Mutating an antibody Fv against the Myb-like domain of yeast negative RAS protein regulator protein

The surface covered by this antibody centred on the end of a helix and the loop after it, where glutamines and aromatic side chains lay beside exposed backbone. It belongs to the Myb-like domain of the negative RAS protein regulator protein from Saccharomyces cerevisiae.

Target sequence: SARQIRKKWKEPEDIAFITTIMNNSQLLTFVEYFKPMKNFWKKISKILFQQYGYERNSRQCHDRFKVLY

Starting Fv: VH: QVQLVESGGGVVQPGRSLRLSCAASGFTFSDYRVHWVRQAPGKGLEWVAVIWPDGNKKYSVDSVKGRFTISRDNSKNTLFLQMNSLRAEDTAVYYCAKTIGGHGPMTTLDVWGQGTTVTVSS VL: QSVLTQPPSVSAAPGQKVTISCSGSSSNSGFSLVSWYQQLPGTAPKLLIYDNNKRPSGIPDRFSGSKSGTSTTLGITGLQTGDEADYYCGTPSEGVPGIVFGGGTKLTVL

Every binding outcome here came from scoring the interface of a predicted structure, so nothing was measured. H: and L: mark heavy- and light-chain residues, target residues have no prefix, and numbering is sequential along each chain. The parent is the best design at the time.

1. The first mutant had isoleucine in place of H:Met106, a CDR-H3 residue that rested against Gln51 and shared a backbone-to-backbone hydrogen bond with it. This was a predicted gain and became the parent. Both contacts survived, while H:Tyr59 reached Phe49 and L:Pro97 reached Gly53. The β-branched side chain may have steadied the loop.

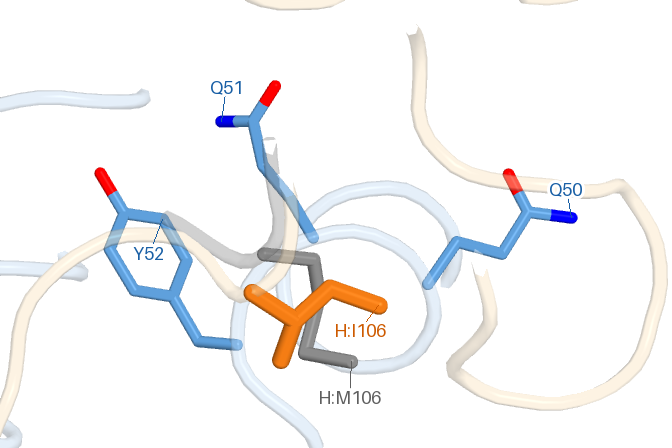
Isoleucine (orange) in place of H:Met106 (gray), with target residues Gln50, Gln51 and Tyr52 (blue). In every panel, a dashed line is a polar contact in that particular model; only those that persist from model to model count as bonds in the text.

2. Histidine went in place of L:Ser93, which grazed Gln50 from CDR-L3. The mutant scored level with the parent, which stayed. Despite new contacts from L:Asn28 and L:Glu94, histidine itself remained peripheral, probably explaining the indifference.

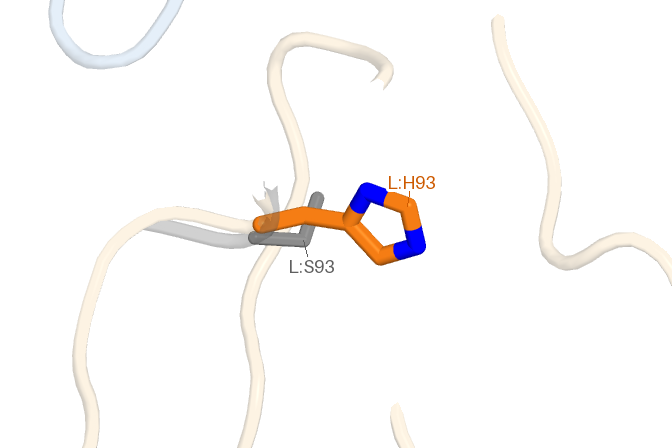
Histidine in place of L:Ser93, with no target residue near enough to draw.

3. Arginine in place of L:Phe31 came with threonine in place of L:Gly95. The CDR-L1 ring had lain against Asn24, Leu27, Lys43 and Ile47, while the CDR-L3 glycine skimmed Phe49 and Gln50. Predicted binding hardly moved, and neither was kept. Arginine made only a backbone hydrogen bond to Asn24, and L:Ser29 took over the contacts of L:Asn28. The ring's packing may have been dispensable.

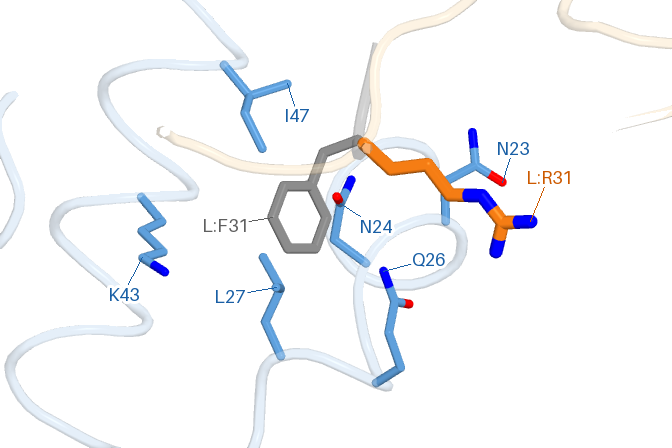
Arginine in place of L:Phe31, with Asn24, Leu27, Lys43 and Ile47.

4. Aspartate was tried in place of L:Ser32, a CDR-L1 residue that just brushed Gln51. It scored below the parent. No reliable bound structure emerged, leaving the cost of burying a carboxylate as only a guess.

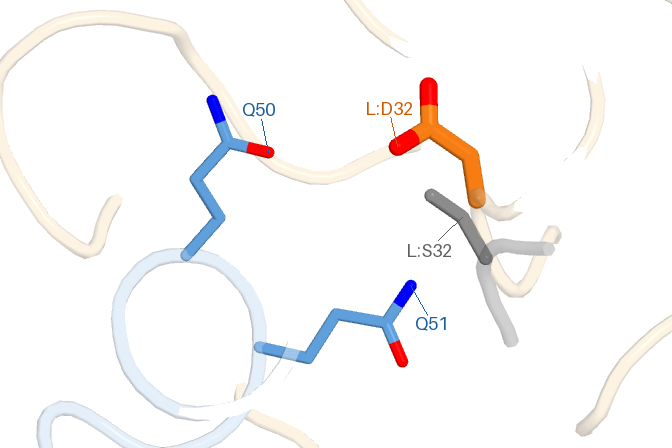
Aspartate in place of L:Ser32, with Gln50 and Gln51.

5. Next came aspartate in place of L:Asn28, which touched Lys46 and hydrogen-bonded to Gln50 from CDR-L1. The result was roughly a tie, and the parent stayed. Aspartate formed salt bridges with Lys43 and Lys46, but the Gln50 bond went, as did the packing of H:Ile106 against Gln51. Exposed ion pairs may only have repaid those losses.

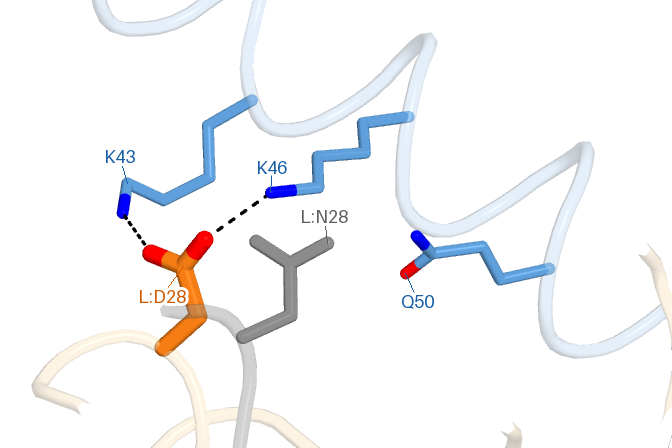
Aspartate in place of L:Asn28, with Lys43, Lys46 and Gln50.

6. Valine went in place of H:Pro105, which leaned on Tyr52 from CDR-H3. A predicted loss followed. The complex could not be modelled with confidence, though proline's ring plausibly held the loop in shape.

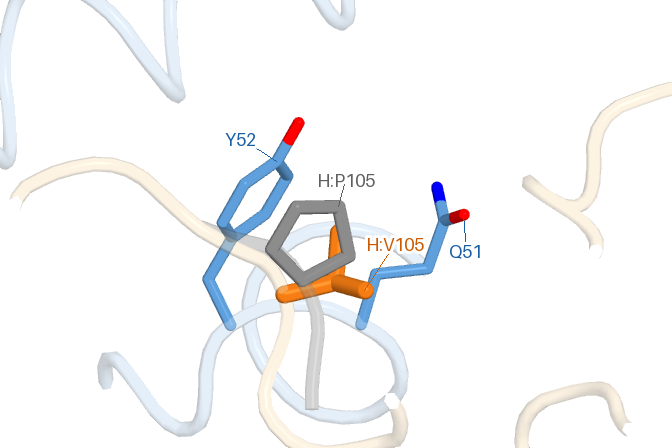
Valine in place of H:Pro105, with Gln51 and Tyr52.

7. This mutant had leucine in place of both H:His103, which met Pro12 from CDR-H3, and L:Gly98, which grazed Gln50 from CDR-L3. It scored far below the parent. With no trustworthy structure and two mutations, the cause could not be assigned.

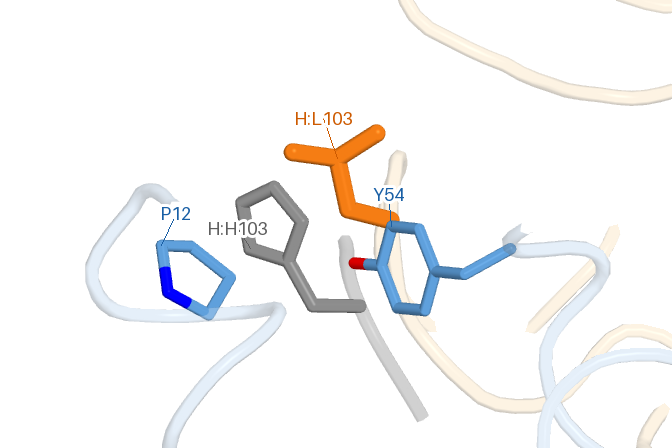
Leucine in place of H:His103, with Pro12 and Tyr54.

8. CDR-L1 received isoleucine in place of L:Gly30, which had no lasting contact, and lysine in place of L:Ser32, which brushed Gln51. A slight predicted gain carried both forward. Lysine hydrogen-bonded to Gln50, isoleucine found no steady partner, and L:Asn28 let go of Lys46 and Gln50. Lysine's reach may have helped, but neither mutation was tested alone.

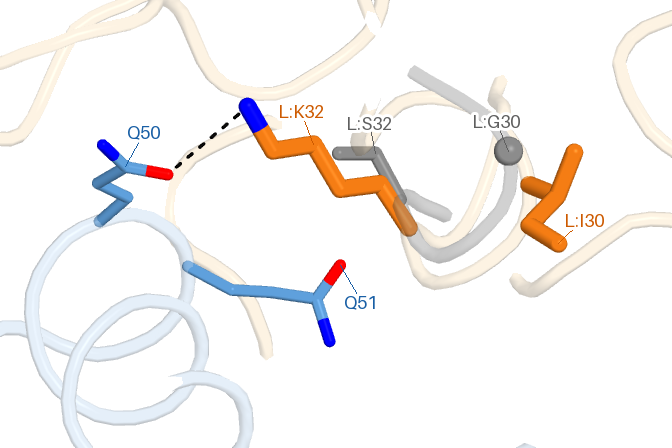
Lysine in place of L:Ser32 and isoleucine in place of L:Gly30, with Gln50 and Gln51.

9. Proline was put in place of H:Ile106, which bonded to the Gln51 backbone and by now lay against Tyr52. The predicted loss was large, with no dependable binding geometry. Proline lacks the amide hydrogen that methionine and isoleucine share, so it probably disrupted the backbone pairing.

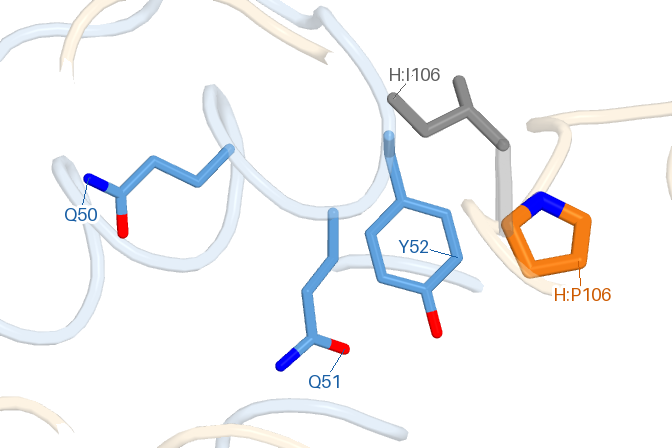
Proline in place of H:Ile106, with Gln50, Gln51 and Tyr52.

10. Methionine went in place of L:Pro92, which sat against Gln50 and Gln51 in CDR-L3. The mutant scored below the parent. Methionine kept both contacts and added Ile47, but among other shifts H:Ile106 left Tyr52 and L:Phe31 left Asn24 and Leu27. The longer side chain seemed to disturb the surrounding fit.

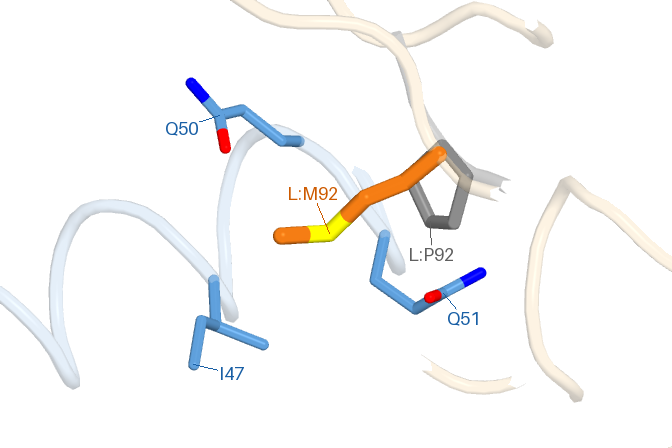
Methionine in place of L:Pro92, with Ile47, Gln50 and Gln51.

11. Phenylalanine was tried in place of H:Gly104, a CDR-H3 residue in faint contact with Tyr52. This brought a large predicted loss. The antibody's placement became uncertain, perhaps because the turn needed glycine's flexibility or had no room for a ring.

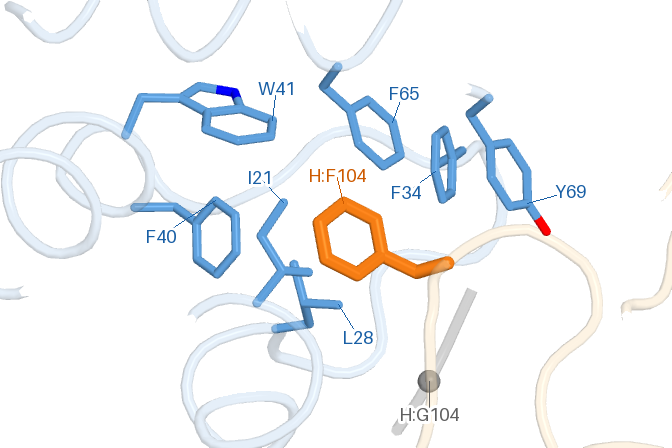
Phenylalanine in place of H:Gly104, with the old binder laid onto the new pose beside Phe34, Phe40, Trp41 and Phe65.

12. Threonine went in place of both L:Leu33, which held Gln51 from CDR-L1 by packing and a backbone hydrogen bond, and L:Ser93, which grazed Gln50. The pair scored below the parent. L:Thr33 kept those contacts and added a hydrogen bond to Gln51, while L:Thr93 stayed marginal, so the contacts did not explain the loss.

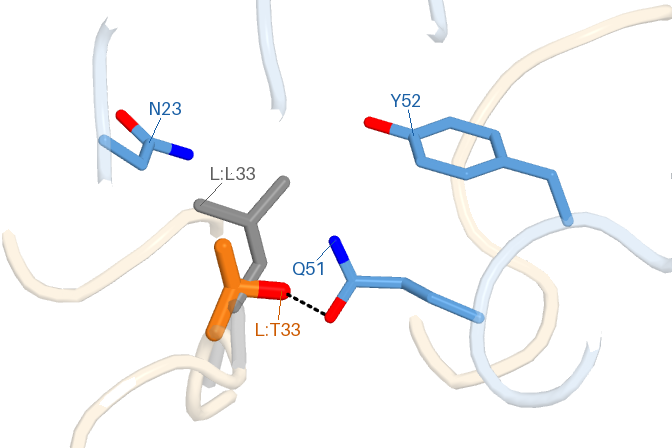
Threonine in place of L:Leu33, with Asn23, Gln51 and Tyr52.

13. Glycine went in place of L:Phe31, whose ring still covered Asn24, Leu27, Lys43 and Ile47. The mutant scored above the parent and replaced it. Glycine only skimmed Asn23, Asn24 and Ile47, but neighbouring L:Lys32 now settled against Ile47. Extra room or backbone freedom, which the earlier arginine would not have supplied, probably let the loop sit better.

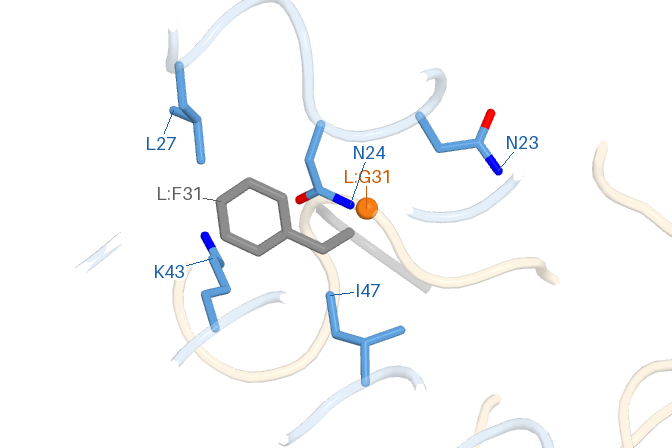
Glycine in place of L:Phe31, with Asn23, Asn24, Leu27, Lys43 and Ile47.

14. Histidine was tried in place of L:Pro92, still beside Gln50 and Gln51. The outcome was a predicted loss. Histidine added a hydrogen bond to Gln50, but L:Lys32 lost Gln50 and Ile47, H:Ile106 lost Tyr52, and H:Lys57 approached the like-charged Lys7. As with methionine, bulk here appeared to displace useful contacts.

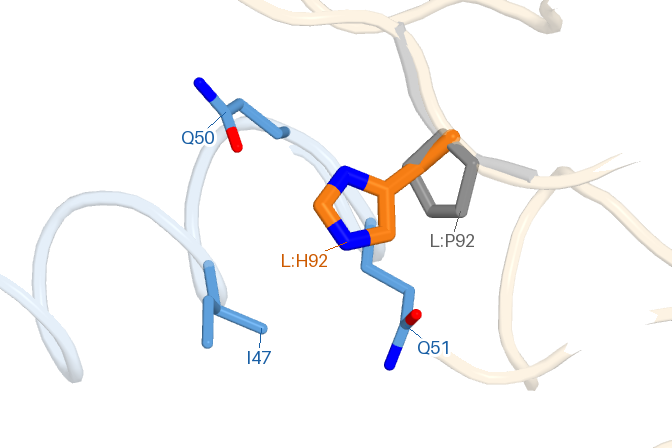
Histidine in place of L:Pro92, with Ile47, Gln50 and Gln51.

15. Arginine in place of L:Ile30, which lightly touched Gln26 and Lys43, accompanied lysine in place of L:Leu33, which held Gln51. This mutant scored far below the parent and gave no credible complex. Added positive charge near Lys43 or the loss of leucine's packing could have been responsible.

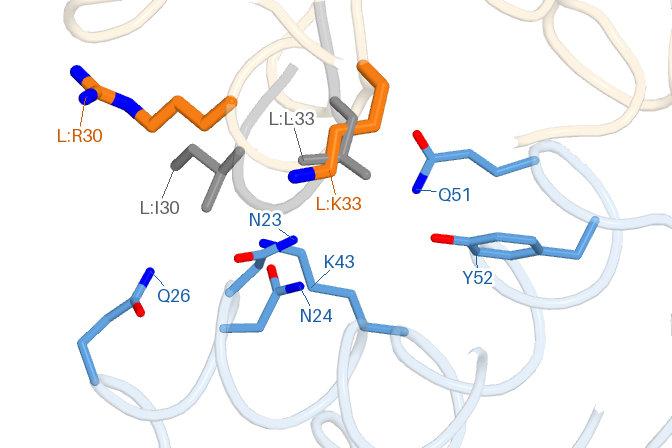
Lysine in place of L:Leu33 and arginine in place of L:Ile30, with Gln26, Lys43, Gln51 and Tyr52.

16. Phenylalanine went in place of H:His103, which met Pro12, and serine in place of L:Lys32, which engaged Ile47 and Gln50. Together they produced a predicted loss. Phenylalanine kept Pro12, serine merely brushed Gln51, and CDR-H3 lost some packing on Gln51 and Tyr52, although salt bridges appeared elsewhere. Losing the lysine's contacts was a plausible cause, but it was not isolated.

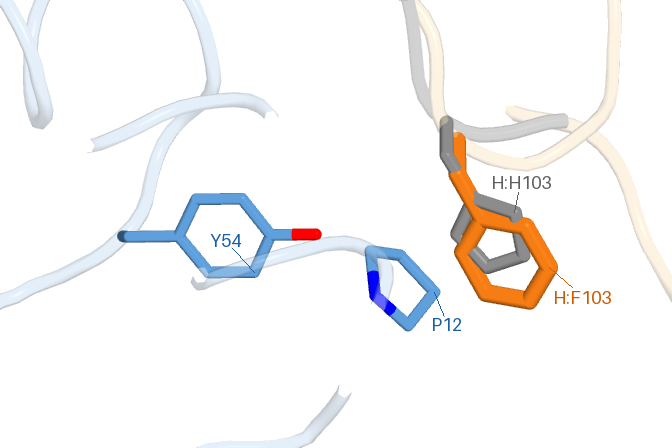
Phenylalanine in place of H:His103, with Pro12 and Tyr54.

17. Aspartate was put in place of H:Trp52, whose ring lay over Gly53 from CDR-H2. It scored below the parent. Aspartate made no stable contact, and H:Lys57 traded its bond to the Gly53 backbone for a salt bridge with Glu55. Glycine leaves the backbone exposed, which probably suited a broad, flat ring.

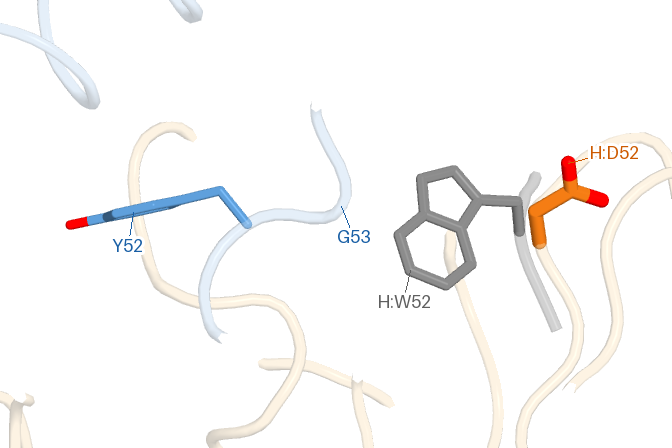
Aspartate in place of H:Trp52, with Tyr52 and Gly53.

18. Glutamine was then tried in place of H:Trp52, the ring over Gly53. Here the predicted loss was large. Glutamine hydrogen-bonded to the Gly53 backbone, H:Lys57 again switched to Glu55, and CDR-H3 shed contacts with Gln51 and Tyr52. New polar bonds apparently could not replace the ring's support.

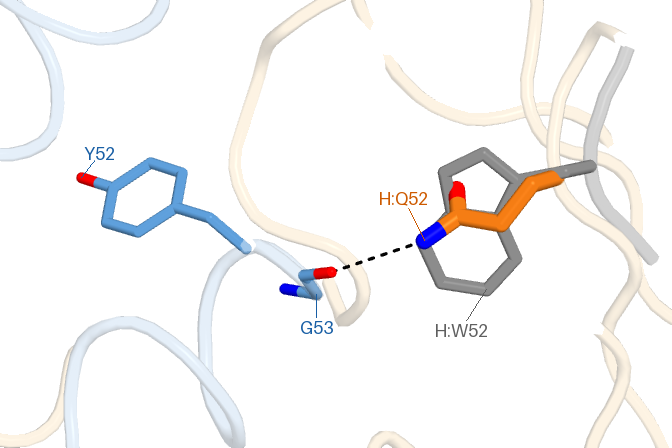
Glutamine in place of H:Trp52, with Tyr52 and Gly53.

19. Leucine went in place of L:Pro97, which rested on Phe49 from CDR-L3. The mutant scored below the parent. Leucine kept Phe49 and L:Glu94 gained bonds to Lys46 and Gln50, but H:Pro105, H:Ile106 and L:Lys32 each lost packing. A looser or bulkier loop may have shifted the whole fit.

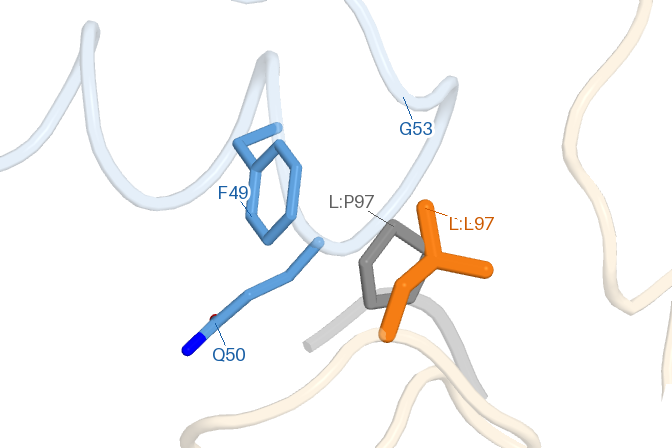
Leucine in place of L:Pro97, with Phe49, Gln50 and Gly53.

The best design was mutant 13, carrying H:Ile106, L:Ile30, L:Gly31 and L:Lys32. It scored far above the start, with moderate confidence in its predicted interface.

Final Fv: VH: QVQLVESGGGVVQPGRSLRLSCAASGFTFSDYRVHWVRQAPGKGLEWVAVIWPDGNKKYSVDSVKGRFTISRDNSKNTLFLQMNSLRAEDTAVYYCAKTIGGHGPITTLDVWGQGTTVTVSS VL: QSVLTQPPSVSAAPGQKVTISCSGSSSNSIGKLVSWYQQLPGTAPKLLIYDNNKRPSGIPDRFSGSKSGTSTTLGITGLQTGDEADYYCGTPSEGVPGIVFGGGTKLTVL

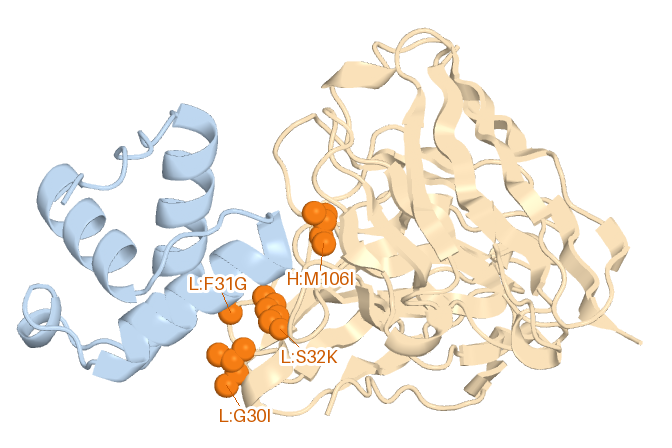
The final complex, with the target pale blue, the binder pale orange and the changed side chains as orange spheres.

The predictions favored a binder that gripped Phe49 through Gly53, often by the backbone. H:Arg33, H:Lys57 and H:Ile106 hydrogen-bonded to the main chain of Tyr52, Gly53 and Gln51 respectively, with isoleucine preferred at H:106 and proline strongly disfavored. The preferred packing came from a large aromatic at H:52, leucine at L:33, and compact prolines at H:105, L:92 and L:97. Glycine suited H:104 and L:31, and lysine at L:32 reached both Ile47 and Gln50, although the evidence for that lysine and for L:Leu33 came from double mutants.

The predictions argued against aspartate at L:32, bulk at L:92 or H:104, and smaller polar residues at H:52. They also gave no reward for peripheral salt bridges gained at the expense of contacts with Gln51, Tyr52 or Gly53.